A tyrosine on a helix of the target, a SiaC family regulatory phosphoprotein domain-containing protein from Cytophagales, offers both an aromatic face and a hydroxyl to an antibody Fv. The structures and binding outcomes described here are all computed, and none has been measured.

Target: MKSIFIKQTNKSPEVNFNYDTGELKITGNSLVQNSYEFYTPLLEWIDDYVRAPKAKNTKVYIKVVYFTTDASGFFIKILKRLEQLAMANHLVIIKWYYEEGDVDMRETISMFKSLVPQLNLEPIVVKEVF

Starting Fv: VH: EVQLQQSGPELVQPGASVKISCKTSGYFFTFYKMHWVKQSHGKSLEWIGGIRLGDGETSYKQSFKDKATLTVDKSSSTAYMELNSLTSEDSAVYYCATSSFEYWGQGTLVTVSA VL: DILLTQSPAILSVSPGERVSFSCRASQSVQFFLHWFQQRINGSPRLLIEYVNALESGIPSRFSGSGSGTDFTLTINSVESEDIADYYCQQSYGPVYTFGSGTKLEIK

Modelled complex:
């Protein structure tokens, strides 16, 4: 199974999903017009990963200041898959970085936590995300 | 959003072949896969196989390896399934579906006349 | 191939009742278990992914539970629009399989 890397653009995040290390990174803003097109390959990669992860632990790093409403649905789908992996006795830690004073992102992360209560989703406050 | 439009019903003779199309309104991606599913009258759903639209990589249920051939035409955004050596046991509705089974075609009825 | 056995074959309930659909796998599928609805003359419709994740637009009266070999789909309060066949499907193995199906009748 191959790792996936997608270069950041002004409208889409960088994606670095490393199969060998179990380190999954999403960095940047999601302003893409077609979230289905951008995120479907990532969901398929996640489906294959959770079936047979190579690494013992999975560490996820999310550094996103803004994403569209339809992109939020794809983030929820990713989190739900990782929640199932975590419930199968695989250590999954998700660090979601947000800026101090960004009330909207803090509340969004809190809502996501309520949807995946078995997942270790850690909000990390920082002065600047990027 | 994503729409899957299948070709119309087929009435065919035993021993013939039929080719079913599934035209997408979506995009081709390296990881995007199209699945094909059989449903005989009054029976459950049976997965036939899938094809990755980006490179044509296929997977088949063993019982369909010699029955079905999956192909894709990227220029027309159309996936195809060809069924060969048809018998009455092949009479069914055939569906195409997206990678996550989130979107399904309307189904194509194939009737093999006795 | 992984066999999915659904029971019962037919469920007949009154509107407003709670109903549960059973799906049992011949071997563990871990959490790779999904649920579909098929109304008469319709295509299958994805209801739930990965045991308990509702698809967008699916009413909250639907829920899923289970793991390994035993899975349950529940409708908390059945409505007339829920008349349909229900199928479980596994994506754990290299060959995907669907369950035998359960028909829901409202009476």
């Amino acid at each position: 199974m191959k790792s996936i890397f997608i270069k950041q653009t002004n409208k889409s995040p960088e994606v670095n999903f490393n199969y060998d290390t179990g380190e999954l990174k999403i960095t940047g803003n999601s302003l893409v017009q077609n979230s289905y097109e951008f995120y479907t390959p990532l969901l398929e990669w996640i489906d294959d990963y959770v079936r047979a992860p190579k690494a013992k632990n999975t560490k996820v790093y999310i550094k996103v200041v803004y994403f569209t409403t339809d992109a939020s649905g794809f983030f929820i789908k990713i989190l739900k898959r990782l929640e199932q992996l975590a419930m199968a006795n695989h250590l999954v830690i998700i660090k979601w970085y947000y800026e101090e004073g960004d009330v909207d992102m803090r509340e969004t992360i809190s809502m996501f936590k309520s949807l995946v209560p078995q997942l270790n989703l850690e909000p990390i406050v920082v002065k600047e995300v990027f | 959003e994503v729409q899957l439009q299948q070709s119309g019903p087929e009435l065919v003779q035993p021993g013939a072949s039929v080719k079913i199309s599934c035209k997408t309104s979506g995009y081709f991606f390296t990881f995007y896969k199209m699945h094909w599913v059989k449903q005989s009258h009054g029976k459950s759903l049976e997965w036939i196989g899938g094809i990755r639209l980006g490179d044509g990589e296929t997977s088949y249920k063993q019982s369909f390896k010699d029955k079905a051939t999956l192909t894709v035409d990227k220029s027309s955004s159309t996936a195809y399934m060809e069924l060969n050596s048809l018998t009455s046991e092949d009479s069914a509705v055939y569906y195409c579906a997206t990678s996550s089974f989130e979107y399904w075609g309307q189904g194509t009825l194939v009737t093999v006349s006795a | 191939d992984i066999l999915l056995t659904q029971s019962p074959a037919i469920l007949s309930v009154s509107p407003g009742e709670r109903v549960s659909f059973s799906c049992r796998a011949s071997q563990s599928v871990q959490f790779f278990l999904h649920w579909f609805q098929q109304r008469i003359n319709g295509s299958p419709r994805l209801l739930i992914e990965y045991v308990n994740a509702l698809e967008s637009g699916i009413p909250s009266r639907f829920s899923g539970s289970g793991s390994g070999t035993d899975f349950t789909l529940t409708i908390n309060s059945v409505e007339s629009e829920d008349i349909a066949d229900y199928y479980c499907q596994q994506s754990y193995g290299p060959v995907y399989t669907f369950g035998s199906g359960t028909k829901l009748e409202i009476k």

Numbering runs sequentially along each chain, without an antibody scheme. Antibody residues are marked heavy or light, and the others are the target's. At the start, the heavy chain covers that tyrosine, Tyr36, along with Glu37, Pro41 and Glu44. The light chain covers Asp47, Val50, Arg51 and the helix from Lys77 to Ala88. Each round alters the baseline, the best design so far.

## Round 1

Heavy phenylalanine 31 to asparagine, tyrosine 32 to histidine and glutamate 102 to aspartate give a much better predicted binder, which becomes the baseline. In CDR-H1, heavy Asn31 keeps Pro41 but loses Ile4. Heavy His32 retains the tyrosine's contact with Tyr36, adds Thr40 and Pro41, and trades a backbone hydrogen bond to Glu44 for a bond to the Glu37 backbone. In CDR-H3, heavy Asp102 hydrogen-bonds to Tyr36, which the glutamate only grazed. Heavy Gly26 and Tyr27 gain contacts with Asn34 and Tyr36, respectively. Smaller side chains may seat the loops more closely, but no substitution can be credited alone.

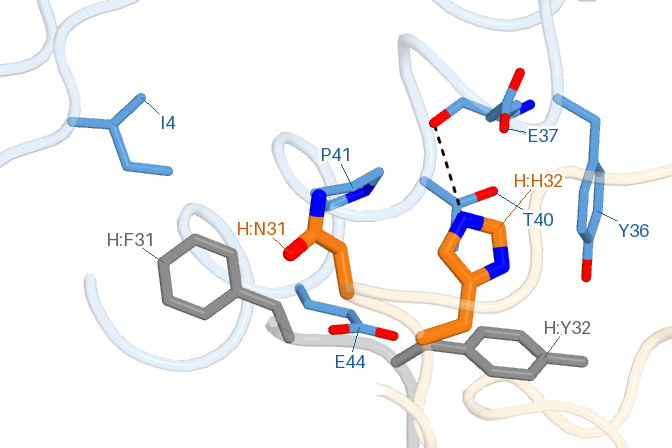
Heavy tyrosine 32 to histidine and phenylalanine 31 to asparagine near Tyr36, Thr40 and Pro41, with old side chains gray, new ones orange and target residues blue. Each close-up shows one of several predicted models, with close polar atoms joined by dashes; the discussion ignores those that don't recur across predictions.

## Round 2

With heavy phenylalanine 28 to leucine, light phenylalanine 31 to glutamine and light serine 91 to aspartate, the Fv is a far poorer predicted binder. It cannot be placed reliably, so its contacts are unknown. Heavy Phe28 only brushed Glu37, and light Ser91 bonded to Arg51 through its backbone. Light Phe31, in CDR-L1, lay against Val50, Gln84 and Leu85, a largely nonpolar patch that glutamine probably suits less well.

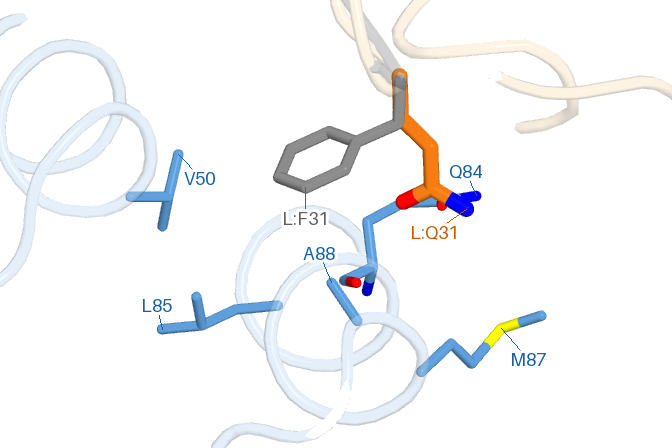
Light phenylalanine 31 to glutamine, laid onto the earlier pose beside Val50, Gln84 and Leu85.

## Round 3

Heavy tyrosine 27 to tryptophan, heavy serine 99 to arginine and light tyrosine 50 to arginine make a much poorer predicted binder, with no dependable pose. In the baseline, heavy Tyr27 rests against Tyr36 and heavy Ser99 hydrogen-bonds to Glu44. Light Tyr50, in CDR-L2, bonds to Asp47 and Gln84 while lying against Arg81. An arginine there could be repelled by Arg81, and the larger heavy-chain residues may not fit.

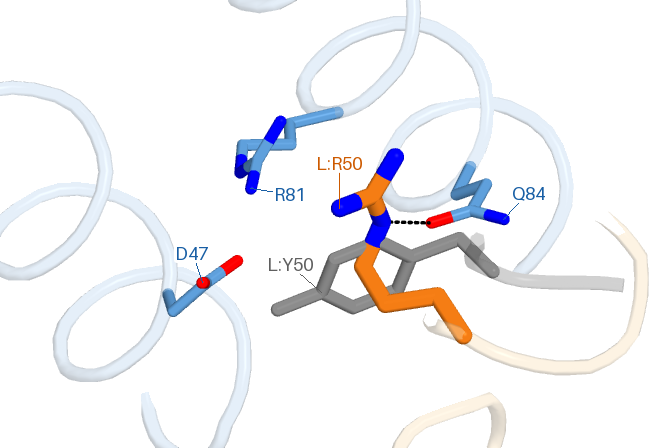
Light tyrosine 50 to arginine, with Asp47, Arg81 and Gln84.

## Round 4

A better predicted binder follows from heavy phenylalanine 28 to threonine and light glutamine 30 to arginine, and both are carried forward. Heavy Thr28 sits against Glu37 and hydrogen-bonds to it, something the phenylalanine ring could not do. Light Arg30 reaches the Arg51 backbone, where glutamine had no stable contact. Either new bond could contribute.

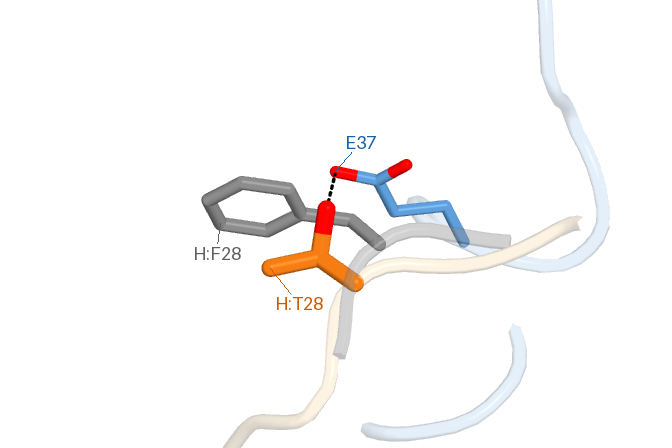
Heavy phenylalanine 28 to threonine, next to Glu37.

## Round 5

Combining heavy tyrosine 27 to phenylalanine, heavy aspartate 102 to isoleucine and light serine 91 to glycine yields a far poorer predicted binder. Heavy Phe27 loses the tyrosine's contact with Tyr36 and only skims Asn34 and Glu37. Heavy Ile102 touches Tyr36 but cannot replace the salt bridge that aspartate makes with Lys77 in this baseline. Light Gly91 keeps the backbone bond to Arg51, so the heavy-chain losses seem the likelier cause.

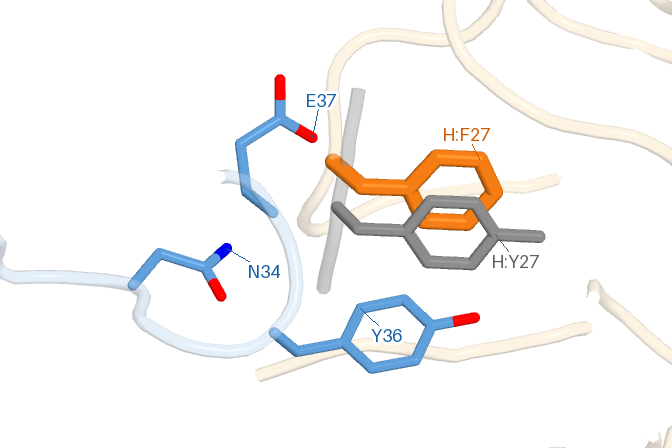
Heavy tyrosine 27 to phenylalanine, with Asn34, Tyr36 and Glu37.

## Round 6

Heavy threonine 28 to phenylalanine, histidine 32 to tyrosine and aspartate 102 to glutamate restore starting residues and give a poorer predicted binder. The hydrogen bond from heavy 28 to Glu37 disappears, and heavy Tyr32 keeps Tyr36 without Thr40 or Pro41. Heavy Glu102 bonds to Tyr36 instead of Lys77. The result is consistent with CDR-H1 fitting better without these large rings.

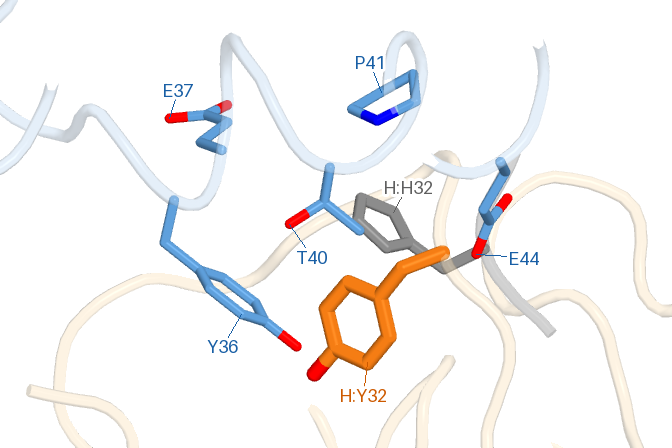
Heavy histidine 32 to tyrosine, near Tyr36, Thr40 and Pro41.

## Round 7

The variant carrying heavy serine 99 to arginine and light phenylalanine 32 to arginine is a much poorer predicted binder. No trustworthy pose emerges. Arginine might seem a natural partner for Glu44, but heavy Ser99 already lies close against it, perhaps leaving little room. The light substitution puts a positive charge where a ring covered Val50 and the likewise positive Arg51.

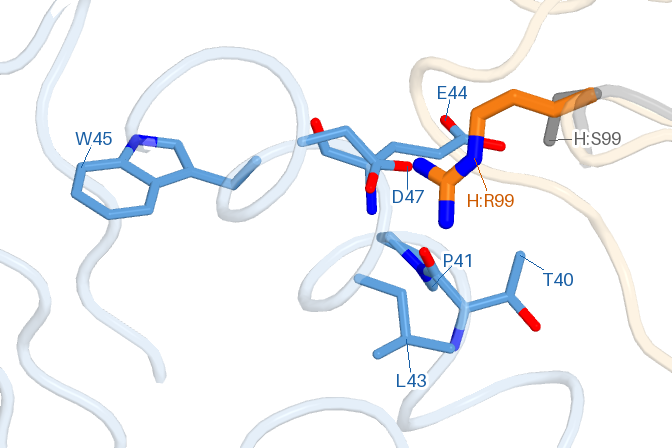
Heavy serine 99 to arginine, laid onto the earlier pose near Thr40, Glu44 and Asp47.

## Round 8

Light phenylalanine 31 to leucine and tyrosine 50 to serine produce a far poorer predicted binder, whose position on the target is uncertain. Leucine is nonpolar but may not span Val50, Gln84, Leu85 and Ala88 as the ring does. Serine is probably too short to reach Asp47 or cover Arg81. The two effects cannot be separated.

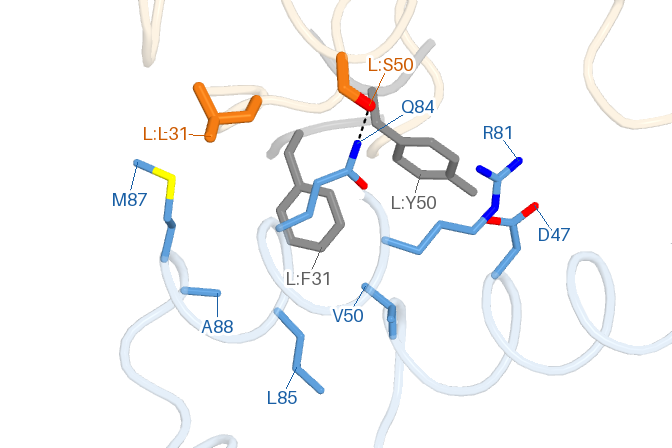
Light phenylalanine 31 to leucine and tyrosine 50 to serine, with Asp47, Val50, Arg81, Gln84 and Leu85.

## Round 9

Heavy lysine 33 to arginine, alone, gives a comparable predicted binder, and the baseline stands. Both side chains are positive, and this CDR-H1 position makes only glancing contact with Glu44 in either case.

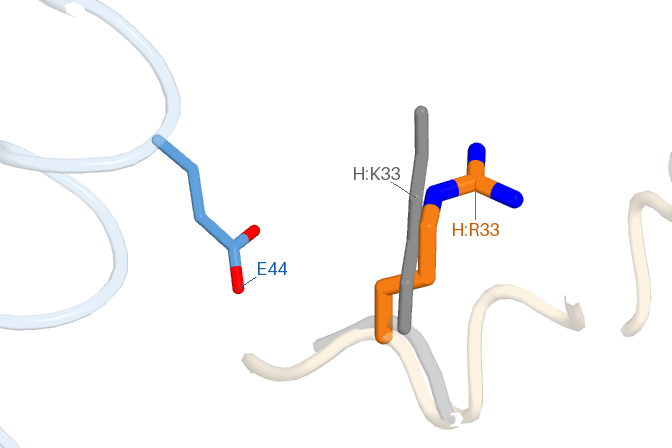
Heavy lysine 33 to arginine, beside Glu44.

## Round 10

Heavy aspartate 102 to glutamate with light phenylalanine 32 to tryptophan makes a much poorer predicted binder. Heavy Glu102 preserves the Lys77 salt bridge, and light Trp32 adds Asp47 to its contacts with Val50 and Arg51. Its neighbors pay a price, however: light Phe31 loses Ala88, and light Tyr50 loses its packing against Asp47 and its backbone bond to Gln84. The larger ring plausibly crowds them.

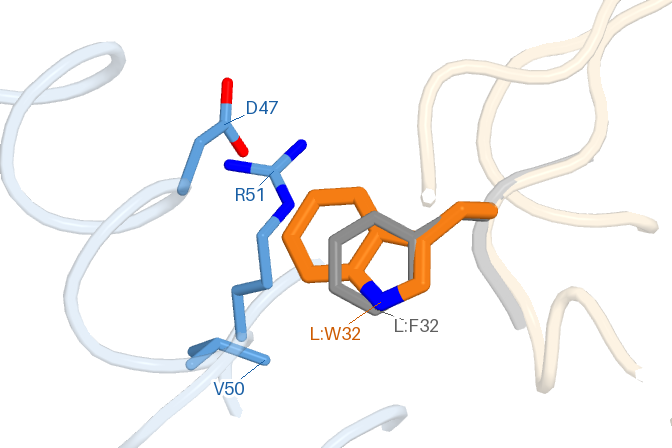
Light phenylalanine 32 to tryptophan, with Asp47, Val50 and Arg51.

## Round 11

A far poorer predicted binder results from heavy tyrosine 27 to leucine, heavy histidine 32 to arginine and light phenylalanine 31 to asparagine. Heavy Leu27 hardly reaches Tyr36, and heavy Arg32 leaves it to bond with Thr40 and the Glu37 backbone. Light Asn31 hydrogen-bonds to Gln84 but abandons Val50, Leu85 and Ala88, while light Tyr50 shifts as well. The new polar bonds apparently cannot make up for the lost nonpolar contact.

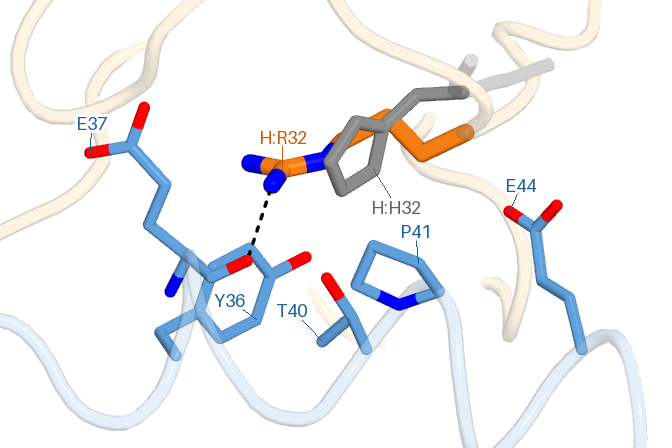
Heavy histidine 32 to arginine, near Tyr36, Glu37 and Thr40.

## Round 12

Heavy histidine 32 to methionine, by itself, gives a better predicted binder and the next baseline. Methionine keeps Tyr36 and Thr40 but drops Pro41, and heavy Thr30 takes over from heavy Thr28 in resting against Glu37. The contacts alone do not explain the gain. A flexible, nonpolar chain may simply fit beside Tyr36 better than a ring or a charged group.

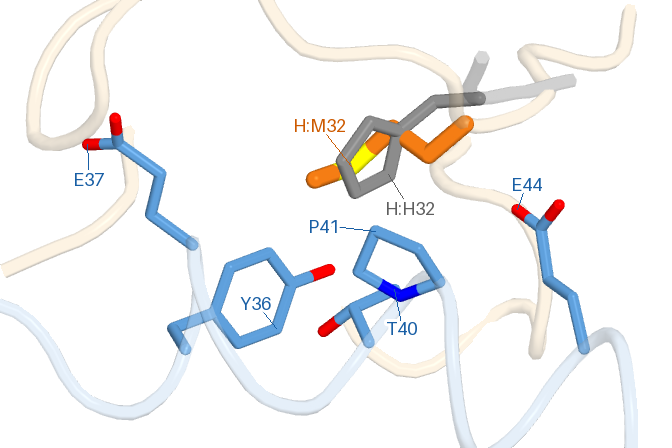
Heavy histidine 32 to methionine, with Tyr36, Thr40 and Pro41.

## Round 13

With light phenylalanine 31 to glutamate, asparagine 52 to serine and tyrosine 92 to lysine, the design is a much poorer predicted binder. Light Glu31 retains only Gln84, and light Ser52 loses the asparagine's hydrogen bond to that residue. In CDR-L3, light Lys92 scarcely meets Arg51, which the tyrosine held through packing and a backbone bond. Heavy Lys33 gains a salt bridge with Asp48, but light Tyr50 and heavy Asp102 lose bonds, suggesting wider disruption.

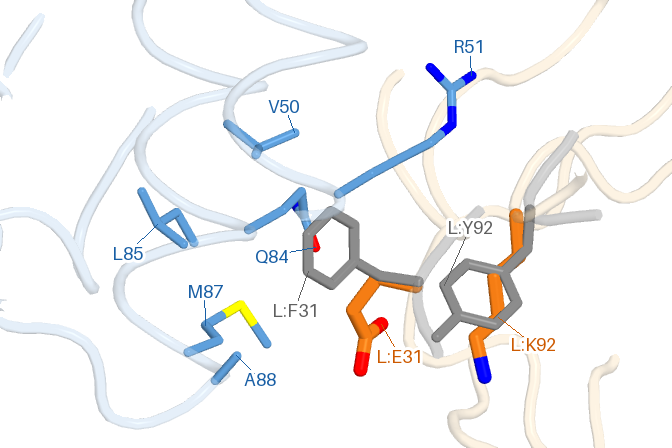
Light phenylalanine 31 to glutamate and tyrosine 92 to lysine, with Val50, Arg51, Gln84 and Leu85.

## Round 14

Heavy lysine 33 to arginine and light phenylalanine 32 to proline together yield a far poorer predicted binder. Heavy Arg33 keeps the contacts lysine now makes with Glu44 and adds salt bridges to Glu44 and Asp48. Light Pro32 loses Val50 and Arg51, and the backbone bonds from light Tyr50 to Gln84 and from light Ser91 and Tyr92 to Arg51 vanish. Since the arginine was neutral in round 9, proline is the likelier cause.

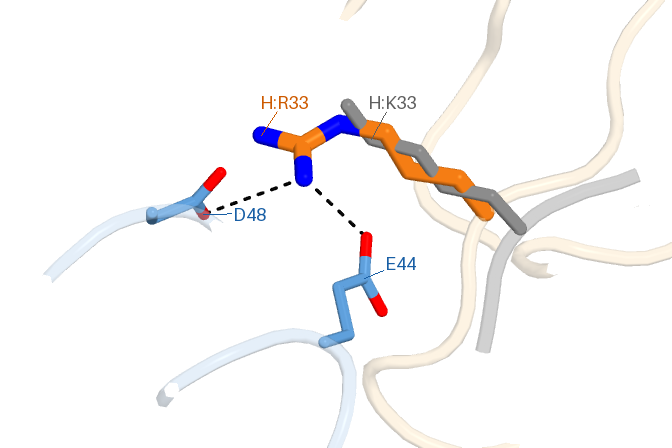
Heavy lysine 33 to arginine, with Glu44 and Asp48.

## Round 15

Heavy aspartate 102 to glutamate and light arginine 30 to proline leave a roughly equivalent predicted binder, and neither is kept. Glutamate preserves the hydrogen bond that aspartate makes to Tyr36 in this baseline and also leans against the ring. Light Pro30 loses the bond to the Arg51 backbone, and heavy Thr98 loses one to Tyr36. Unless the effects cancel, both positions appear fairly tolerant.

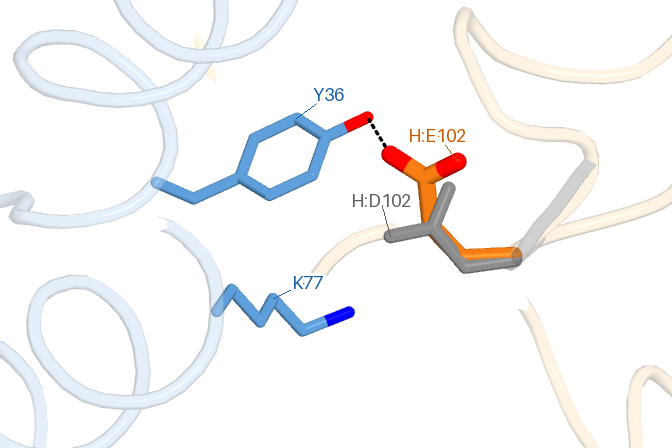
Heavy aspartate 102 to glutamate, with Tyr36 and Lys77.

## The resulting design

The best design comes from round 12. It is a much better predicted binder than the starting Fv and has a confidently modelled interface. It carries heavy Thr28, Asn31, Met32 and Asp102, together with light Arg30.

Final Fv: VH: EVQLQQSGPELVQPGASVKISCKTSGYTFTNMKMHWVKQSHGKSLEWIGGIRLGDGETSYKQSFKDKATLTVDKSSSTAYMELNSLTSEDSAVYYCATSSFDYWGQGTLVTVSA VL: DILLTQSPAILSVSPGERVSFSCRASQSVRFFLHWFQQRINGSPRLLIEYVNALESGIPSRFSGSGSGTDFTLTINSVESEDIADYYCQQSYGPVYTFGSGTKLEIK

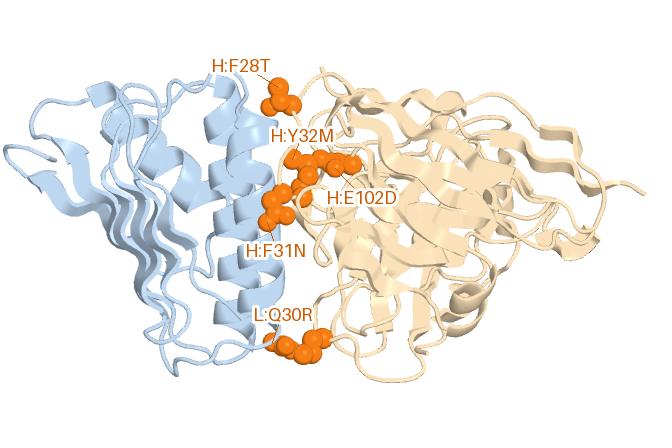
The final complex, with the target pale blue, the Fv pale orange and side chains that differ from the start as orange spheres.

The predictions favor enclosing Tyr36 with heavy Val2, Tyr27, Met32 and Tyr103, with an acidic residue at heavy 102 able to reach Tyr36 or Lys77. They favor small hydroxyl-bearing residues facing the target's glutamates: heavy Thr28 at Glu37 and heavy Ser99 at Glu44. On the light chain, they favor Phe31 over Val50, Leu85 and Ala88, Phe32 against Val50 and Arg51, and Tyr50 between Asp47 and Arg81. Light Tyr92 at Arg51, light Asn52 at Gln84 and the salt bridges from light Glu49 and Glu55 to Lys77 complete the interface.

The predictions disfavor designs that replace heavy Tyr27, put arginine at heavy 99, or alter the light-chain rings at 31, 32 and 50, although each of these was tried only alongside other substitutions. Extra salt bridges do not appear to compensate for losing those rings.